# Fitting a two-helix minibinder to TsaE

Let's begin with the surface our binder covers. On one side, short strands display valine, proline and tryptophan side chains. On the other, a helical stretch mixes acidic residues with small and nonpolar ones. This surface belongs to TsaE, a tRNA threonylcarbamoyladenosine biosynthesis protein from Betaproteobacteria, and our 70-residue minibinder lays two helices across it, joined by a short loop.

Here is the target: MRCHSMIVESTAHPVMTRAMVWQTETDTRAFARQLAAHAALRNAFVELHGELGAGKTTFVRHLLHALNVRGRIKSPTYAVVEPHAVDGLNIWHFDFYRFDDPREWEDAGFRDIFASDGLKLAEWPEKATHYLPRADLAIKMEAMLDESRKVRLLAHTPLGRELLA

And here is the starting binder: MSDDDDREERRLERIYETLAELLRTAPPGQRELVARIARRFLARHGDRPDNPAYRRLRRELREAERRAQR

Co-folded model of the target and the binder:
Amino acid sequence: MRCHSMIVESTAHPVMTRAMVWQTETDTRAFARQLAAHAALRNAFVELHGELGAGKTTFVRHLLHALNVRGRIKSPTYAVVEPHAVDGLNIWHFDFYRFDDPREWEDAGFRDIFASDGLKLAEWPEKATHYLPRADLAIKMEAMLDESRKVRLLAHTPLGRELLA
Amino acid sequence: MSDDDDREERRLERIYETLAELLRTAPPGQRELVARIARRFLARHGDRPDNPAYRRLRRELREAERRAQR
Repeated sequence: MRCHSMIVESTAHPVMTRAMVWQTETDTRAFARQLAAHAALRNAFVELHGELGAGKTTFVRHLLHALNVRGRIKSPTYAVVEPHAVDGLNIWHFDFYRFDDPREWEDAGFRDIFASDGLKLAEWPEKATHYLPRADLAIKMEAMLDESRKVRLLAHTPLGRELLA
Repeated sequence: MSDDDDREERRLERIYETLAELLRTAPPGQRELVARIARRFLARHGDRPDNPAYRRLRRELREAERRAQR
């Protein structure tokens, strides 16, 4: 009950939050390039939240391009996960939209992938809520009527806070 | 025959297909991790030689192992 009498929950569990607006895709690309420049990203877990059309896959494409991943980048629908590698960096791009059997988490080795070195990106993380580790950074995107994106950034870990510094 | 057997077969089939596709497409370093995952999965669930997805996974795993012997 009182295991943390220091009241860590009020100040020392620091979820850093930040709000942004991406007016155009140029702003999306600029943020992706800024994020890619952080060395801390290379071992981060980043969640992407938002409805269909919110811009999650577009953001991932810009991020992977900024990390020098070449070729066509699509959300991995059939296999749930798409691997990439560039300059010694392992990247695993998940899309849990079609994920419907939690036993696949263990049997298909997703736990082992999240334990390995590299960048993990997850679209639709809420489909796998009880199995995912804590994300370092959550990006919540909402498409607006004027085609801008309202964006909330939540850093849940020291690494995530470094990404937002 | 039973709904449970069909559901289990479809579940295994999805995983065979996922792992086979990962073995086929992953860069070499990530392929080694996937191969380890696939071997563990196959050991846990036994052989299903009549299942095409199972056969595909076995084929991709053999190919990955041949590449690693270089």

Every structure and change in binding we discuss is computed, with nothing measured at the bench. Each candidate is built on the best design so far and compared with it. Residues I name up to position 70 are the binder's, and higher numbers are the target's.

## T18I

We start in the binder's first helix, where Thr18 only grazes the target's Ala79 and Glu104. T18I, the prediction says, may render the binder more potent at binding than the starting design. Ile18 now rests against Ala108, and nearby Arg14 gains contact with Glu104. A medium-sized hydrophobic side chain probably suits this partly nonpolar spot better than a hydroxyl does. We carry T18I forward.

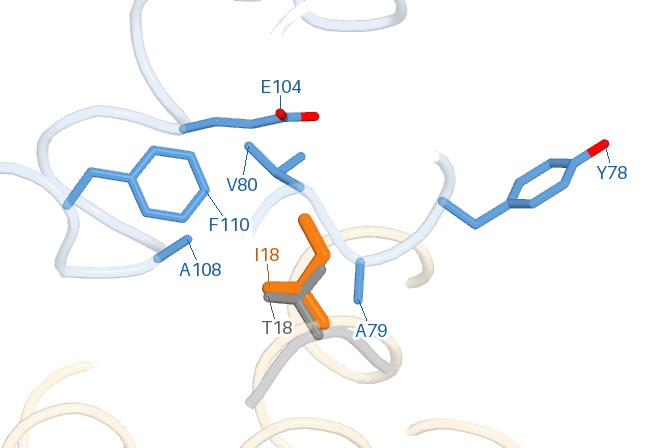
T18I, with the old side chain in gray, the new one in orange, and target residues including Ala79, Glu104 and Ala108 in blue. Here and below, any dashes link polar atoms that lie close in one sampled model; some don't hold up in repeat predictions, and the text doesn't count them.

## E8R and L22I

On the same helix, Glu8 forms a salt bridge with the target's Arg103, while Leu22 lies against Val81 and Pro83. With E8R and L22I, the binder is expected to bind about as tightly as before. Arg8 finds no lasting partner, and Ile22 keeps both of leucine's. The salt bridge looks dispensable, but we keep neither substitution.

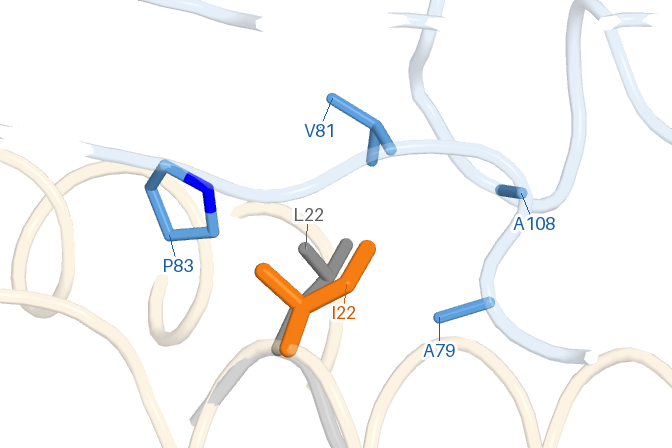
L22I beside the target's Val81 and Pro83.

## I15V and A26Q

Ile15, in the first helix, sits against the target's Glu104, Asp107 and Ala108, and Ala26, in the loop, just brushes Pro83. This pair, compared with the best design so far, is predicted to reduce affinity sharply. Val15 retains only Asp107, while Gln26 presses on Pro83. Lost packing or a disturbed loop could be responsible, and this candidate cannot separate them. We drop both.

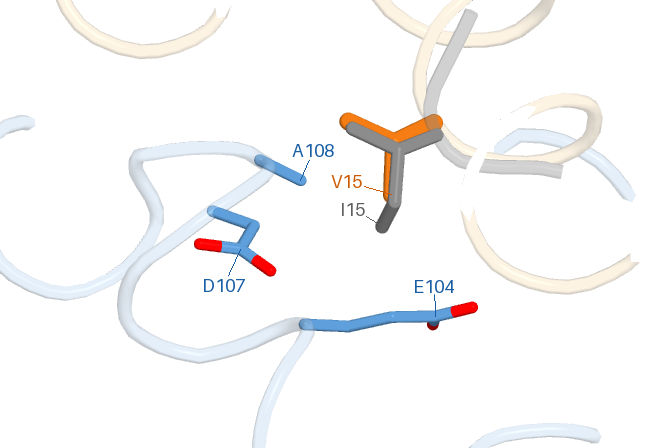
I15V facing the target's Glu104, Asp107 and Ala108.

## E21L and F41M

Glu21 in the first helix touches the target's Ala79, and Phe41 in the second touches Asp107. Should the binder carry E21L and F41M, its predicted affinity will hold roughly steady. Leu21 hardly reaches Ala79, Met41 stays on Asp107, and His45 gains a hydrogen bond there, while Ile18 leaves Ala108. Neither original side chain seems essential, and neither substitution is adopted.

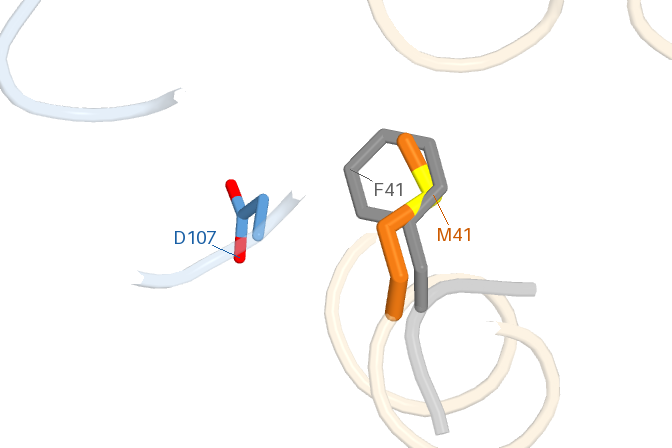
F41M next to the target's Asp107.

## I15V

Now we take I15V alone, shortening the side chain that meets the target's Glu104, Asp107 and Ala108. This variant is predicted to associate about as readily as the best design so far. Val15 keeps Asp107 and Ala108, and Ile18 picks up Phe110. Since valine is tolerated, the earlier large loss points toward A26Q, alone or in combination. We stay with Ile15.

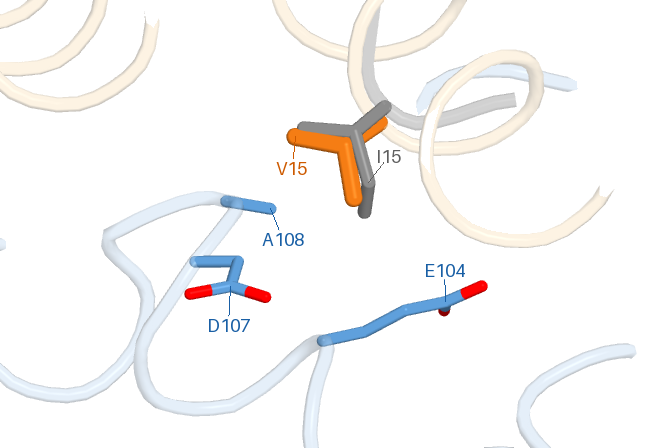
I15V with the target's Glu104, Asp107 and Ala108.

## E8H and I18W

Recall that Glu8 pairs with the target's Arg103, and Ile18 rests on Ala108. In the model, E8H with I18W may render the binder less potent at binding. His8 has no stable contact, whereas Trp18 spreads over Ala79, Val81, Ala108 and Phe110 and hydrogen-bonds to the Ala79 backbone. However, Arg11 loses Asp101, Arg14 loses its packing on Glu104, and Ile15 loses Ala108. The big ring may displace its neighbors, though His8 could share the blame. Both are discarded.

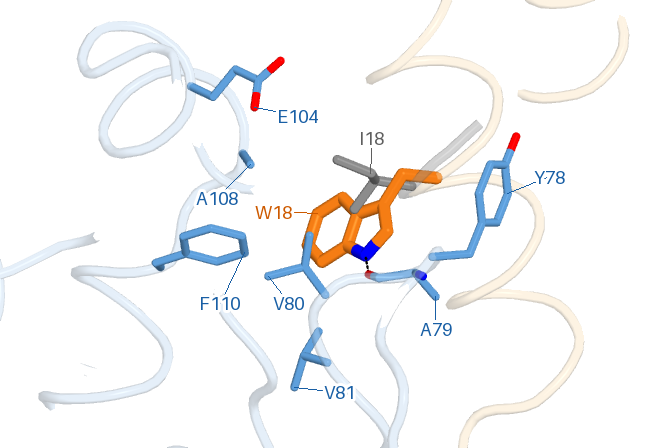
I18W among the target's Ala79, Val81, Ala108 and Phe110.

## I15Y

What about an aromatic ring where Ile15 meets the target's Glu104, Asp107 and Ala108? With I15Y, the binder is expected to bind less tightly. Tyr15 still touches both acids, but neither it nor Ile18 reaches Ala108, and Arg11 and Arg14 lose some packing too. Taken with the valine result, this suggests a space suited to compact aliphatic side chains. Ile15 stays.

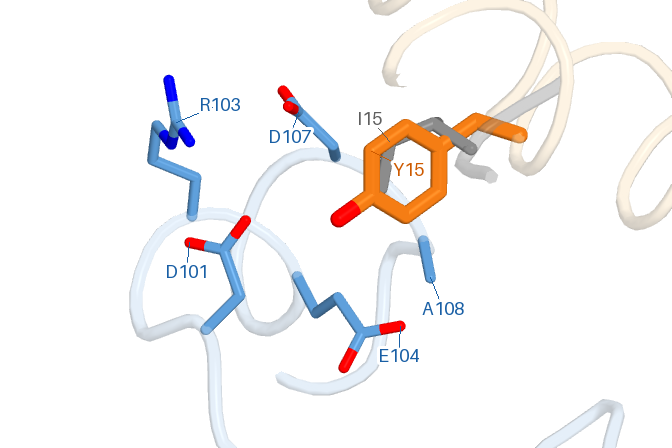
I15Y near the target's Glu104, Asp107 and Ala108.

## L19A and A26I

Leu19, in the first helix, leans on the target's Ala108, while Ala26 skims Pro83. Together, L19A and A26I are predicted to reduce affinity greatly against the best design so far. Ala19 falls out of contact, and Ile26 reaches Pro83 and Trp92. Meanwhile Ile18 leaves Ala108, and Gln30 loses its hydrogen bond to the Ile91 backbone. An altered loop may shift the second helix, but removing leucine could also be costly. We keep neither.

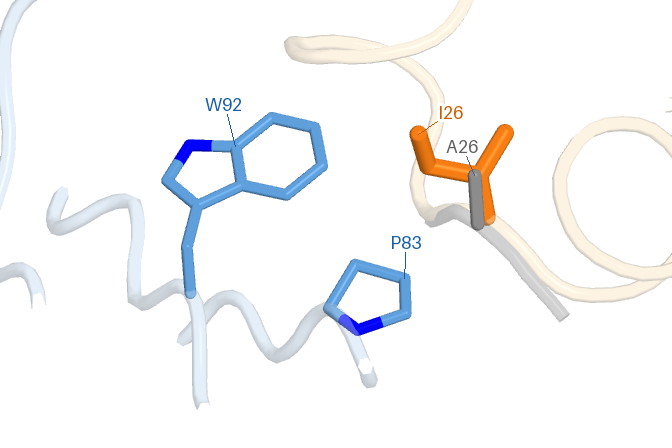
A26I beside the target's Pro83 and Trp92.

## Q30L and R44E

Over in the second helix, Gln30 hydrogen-bonds to the target's backbone at His84 and Ile91 and lies against Asn90 and Trp92. Arg44 forms a salt bridge with Asp107. Should the binder carry Q30L and R44E, its computed affinity will fall. Leu30 keeps the packing but cannot make those hydrogen bonds, and Glu44 puts a negative charge beside Asp107. Leu33 and Val34 also lose Ile113 and Trp92, respectively. Either substitution could explain the decline, and both are dropped.

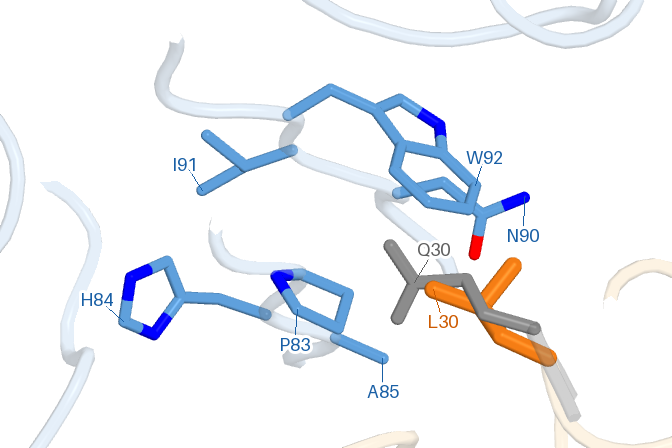
Q30L among the target's His84, Asn90, Ile91 and Trp92.

## R11H and Q30F

Arg11, in the first helix, bridges to the target's Asp107 and touches Asp101 and the similarly charged Arg103. Gln30 holds the backbone of His84 and Ile91. The variant with R11H and Q30F is predicted to associate less readily. His11 trades the salt bridge for a hydrogen bond. Phe30, like leucine, touches Asn90 and Trp92 without the backbone bonds, and Leu33 and Val34 lose the same contacts again. That repetition implicates Gln30, although it is never changed alone. We adopt neither.

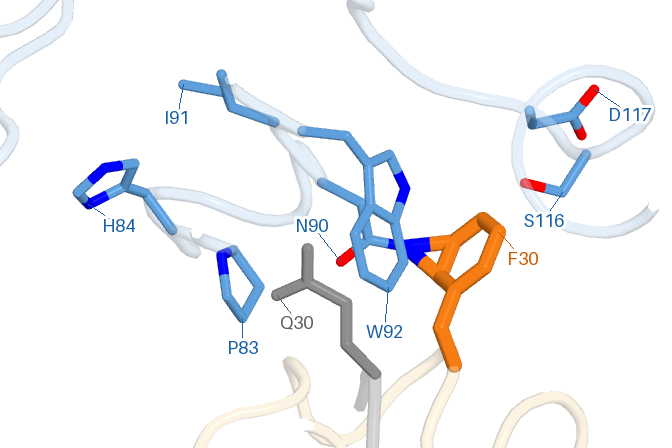
Q30F with the target's His84, Asn90, Ile91 and Trp92.

## E21V and L22V

Back in the first helix, Glu21 meets the target's Ala79, and Leu22 meets Val81 and Pro83. E21V with L22V may leave the modelled binder about equally potent at binding. The valines keep those partners, Glu17 settles against Tyr78, and Ile18 leaves Ala108. Smaller side chains apparently suffice here, but with no clear gain we move on without them.

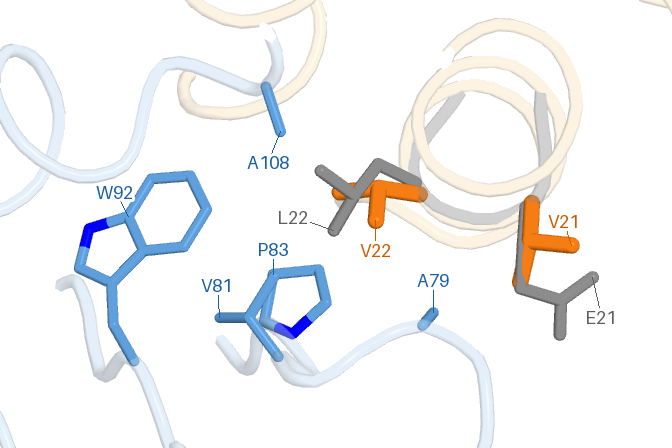
L22V and E21V facing the target's Ala79, Val81 and Pro83.

## I37V and H45Y

Ile37, in the second helix, covers the target's Gly109 and Asp112, while His45, just past that helix, scarcely meets Asp107. With I37V and H45Y, the binder is expected to bind about as tightly. Val37 keeps both contacts, and Tyr45 lies against Asp107 and hydrogen-bonds to it. Perhaps that bond merely replaces one with water. Neither substitution goes forward.

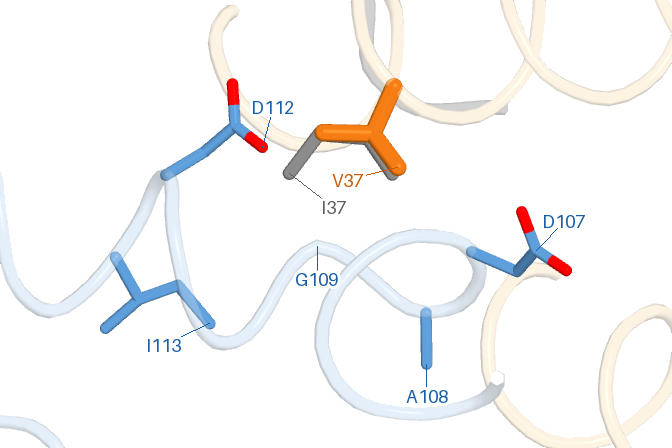
I37V over the target's Gly109 and Asp112.

## D5E and I37L

Asp5, early in the first helix, has no regular target partner, and Ile37 sits on Gly109 and Asp112. D5E with I37L, compared with the best design so far, is predicted to roughly preserve affinity. Glu5 remains unengaged, while Leu37 adds Ile113. Position 37 seems content with various aliphatic shapes, and we leave the design unchanged.

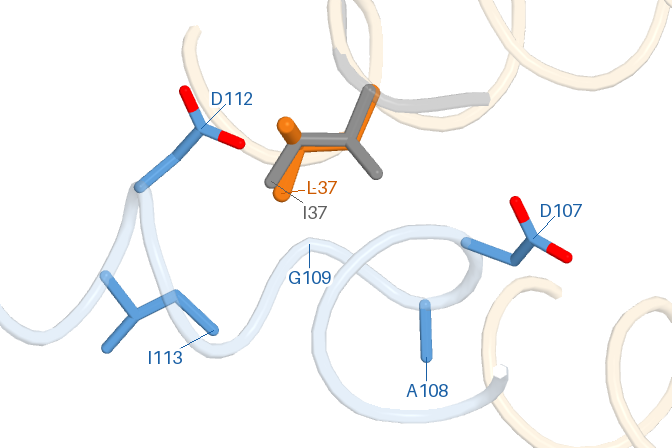
I37L near the target's Gly109, Asp112 and Ile113.

## E21A

Here we trim Glu21, which rests on the target's Ala79. Should the binder carry E21A, its predicted affinity will stay about level. Ala21 only brushes Ala79. As leucine and valine were also tolerated, this contact probably contributes little. We retain Glu21.

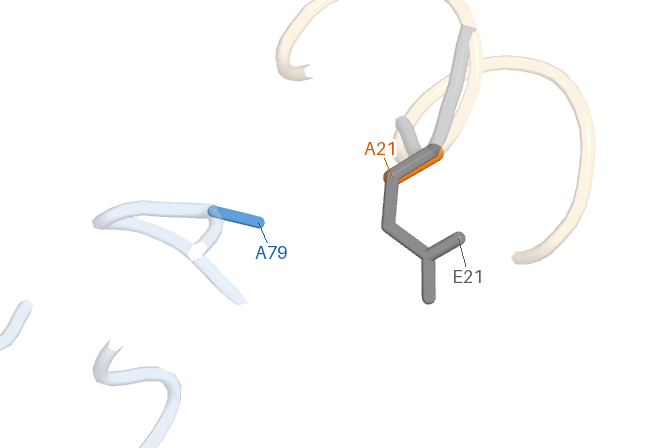
E21A beside the target's Ala79.

## L22M and G29S

Leu22 lies on the target's Val81 and Pro83, while Gly29, early in the second helix, makes no consistent contact. The variant with L22M and G29S is predicted to associate more readily than the best design so far. Met22 keeps Val81 and exchanges Pro83 for Ile113, Ser29 hydrogen-bonds to Asn90, and Ile18 moves from Ala108 to Phe110. Flexible methionine may fit better between the target's strand and helix, and serine may add a polar anchor, but we cannot divide the credit. We carry both forward alongside T18I.

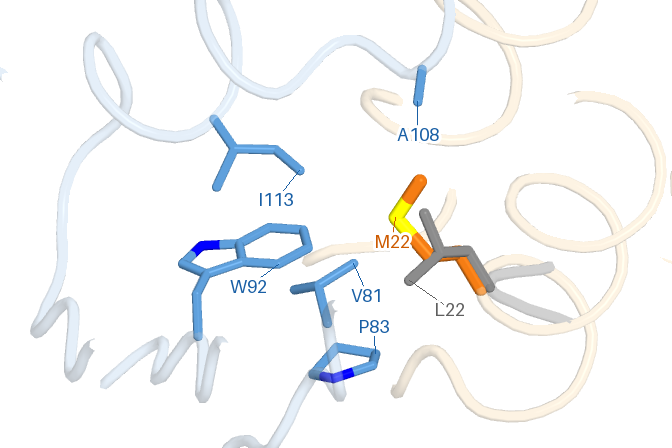
L22M among the target's Val81, Pro83 and Ile113.

## A26G

We return to the loop, where Ala26 lightly touches the target's Pro83. By prediction, A26G may render the binder far less potent at binding. Gly26 still grazes Pro83, but Thr25 loses that residue and Ile18 loses Phe110. The contacts at position 26 do not explain so large a drop. Since candidates with larger residues here also fared badly, I infer that alanine supports the loop's shape, which glycine may loosen and bulk may distort. Ala26 stays.

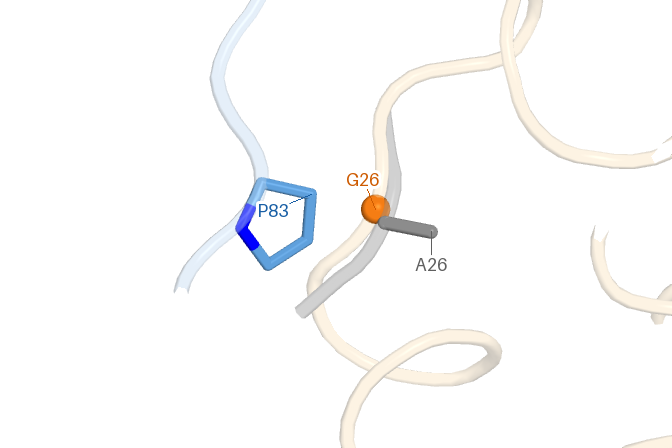
A26G next to the target's Pro83.

## E17L and P27V

Glu17, in the first helix, lies against the target's Tyr78 and hydrogen-bonds to it. Pro27, in the loop, spans Pro83, His84 and Ala85. With E17L and P27V, the binder is expected to bind less tightly. Leu17 hardly meets Tyr78, and Val27 keeps only Ala85. The missing hydrogen bond, the reduced packing or a more flexible loop could each contribute. We discard both.

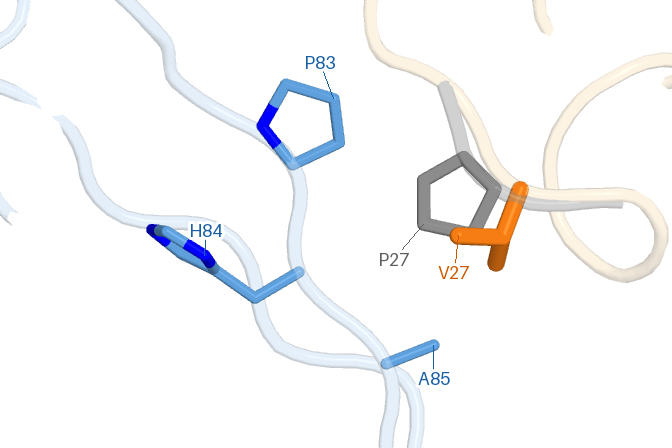
P27V along the target's Pro83, His84 and Ala85.

## M22L and S29N

Met22 touches the target's Val81 and Ile113, and Ser29 bonds to Asn90. M22L with S29N, compared with the best design so far, is predicted to reduce affinity. Leu22 returns to Val81 and Pro83, Ile18 loses Phe110, and Asn29 still bonds to Asn90. That surviving bond hints that methionine matters, although asparagine may simply fit less well than serine. Neither substitution is kept.

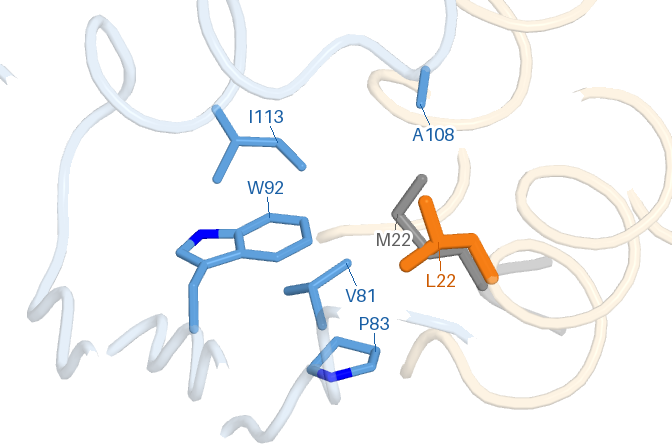
M22L beside the target's Val81, Pro83 and Ile113.

## What TsaE wants from a binder

The best design overall carries T18I, L22M and G29S. It is predicted to bind far better than the start, and its interface is modelled with confidence.

Here is its sequence: MSDDDDREERRLERIYEILAEMLRTAPPSQRELVARIARRFLARHGDRPDNPAYRRLRRELREAERRAQR

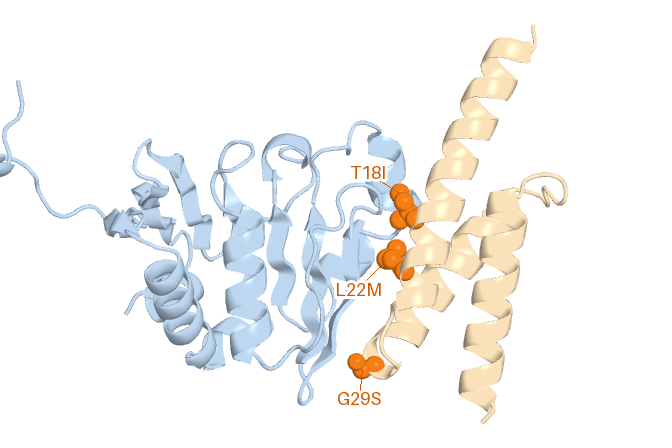
The whole final complex, with the target pale blue, the binder pale orange, and the side chains changed by T18I, L22M and G29S as orange spheres.

So what do the predictions favor? On the binder's first helix, they favor moderately sized hydrophobic side chains: isoleucine or valine at 15 against the target's Ala108, isoleucine at 18 near Phe110, and probably leucine at 19 and methionine at 22, the latter reaching Val81 and Ile113. In the loop they strongly favor Ala26, despite its faint contact, and probably Pro27.

On the second helix, they favor polar partners for the target's strands, with Ser29 at Asn90 and Gln30 at the backbone of His84 and Ile91. Leu33 and Val34 cover Trp92, and Arg40 and Arg44 pair with Asp112 and Asp107, though none of these is tested alone. Binder positions 5, 8, 21, 37, 41 and 45 look more forgiving.

The predictions disfavor a large ring at 15 and possibly 18, glycine and probably bulk at 26, and, on evidence from paired substitutions, a nonpolar residue at 30 or an acid facing the target's Asp107. Added contacts alone are a poor guide here, so ask of each new side chain whether its neighbors still fit.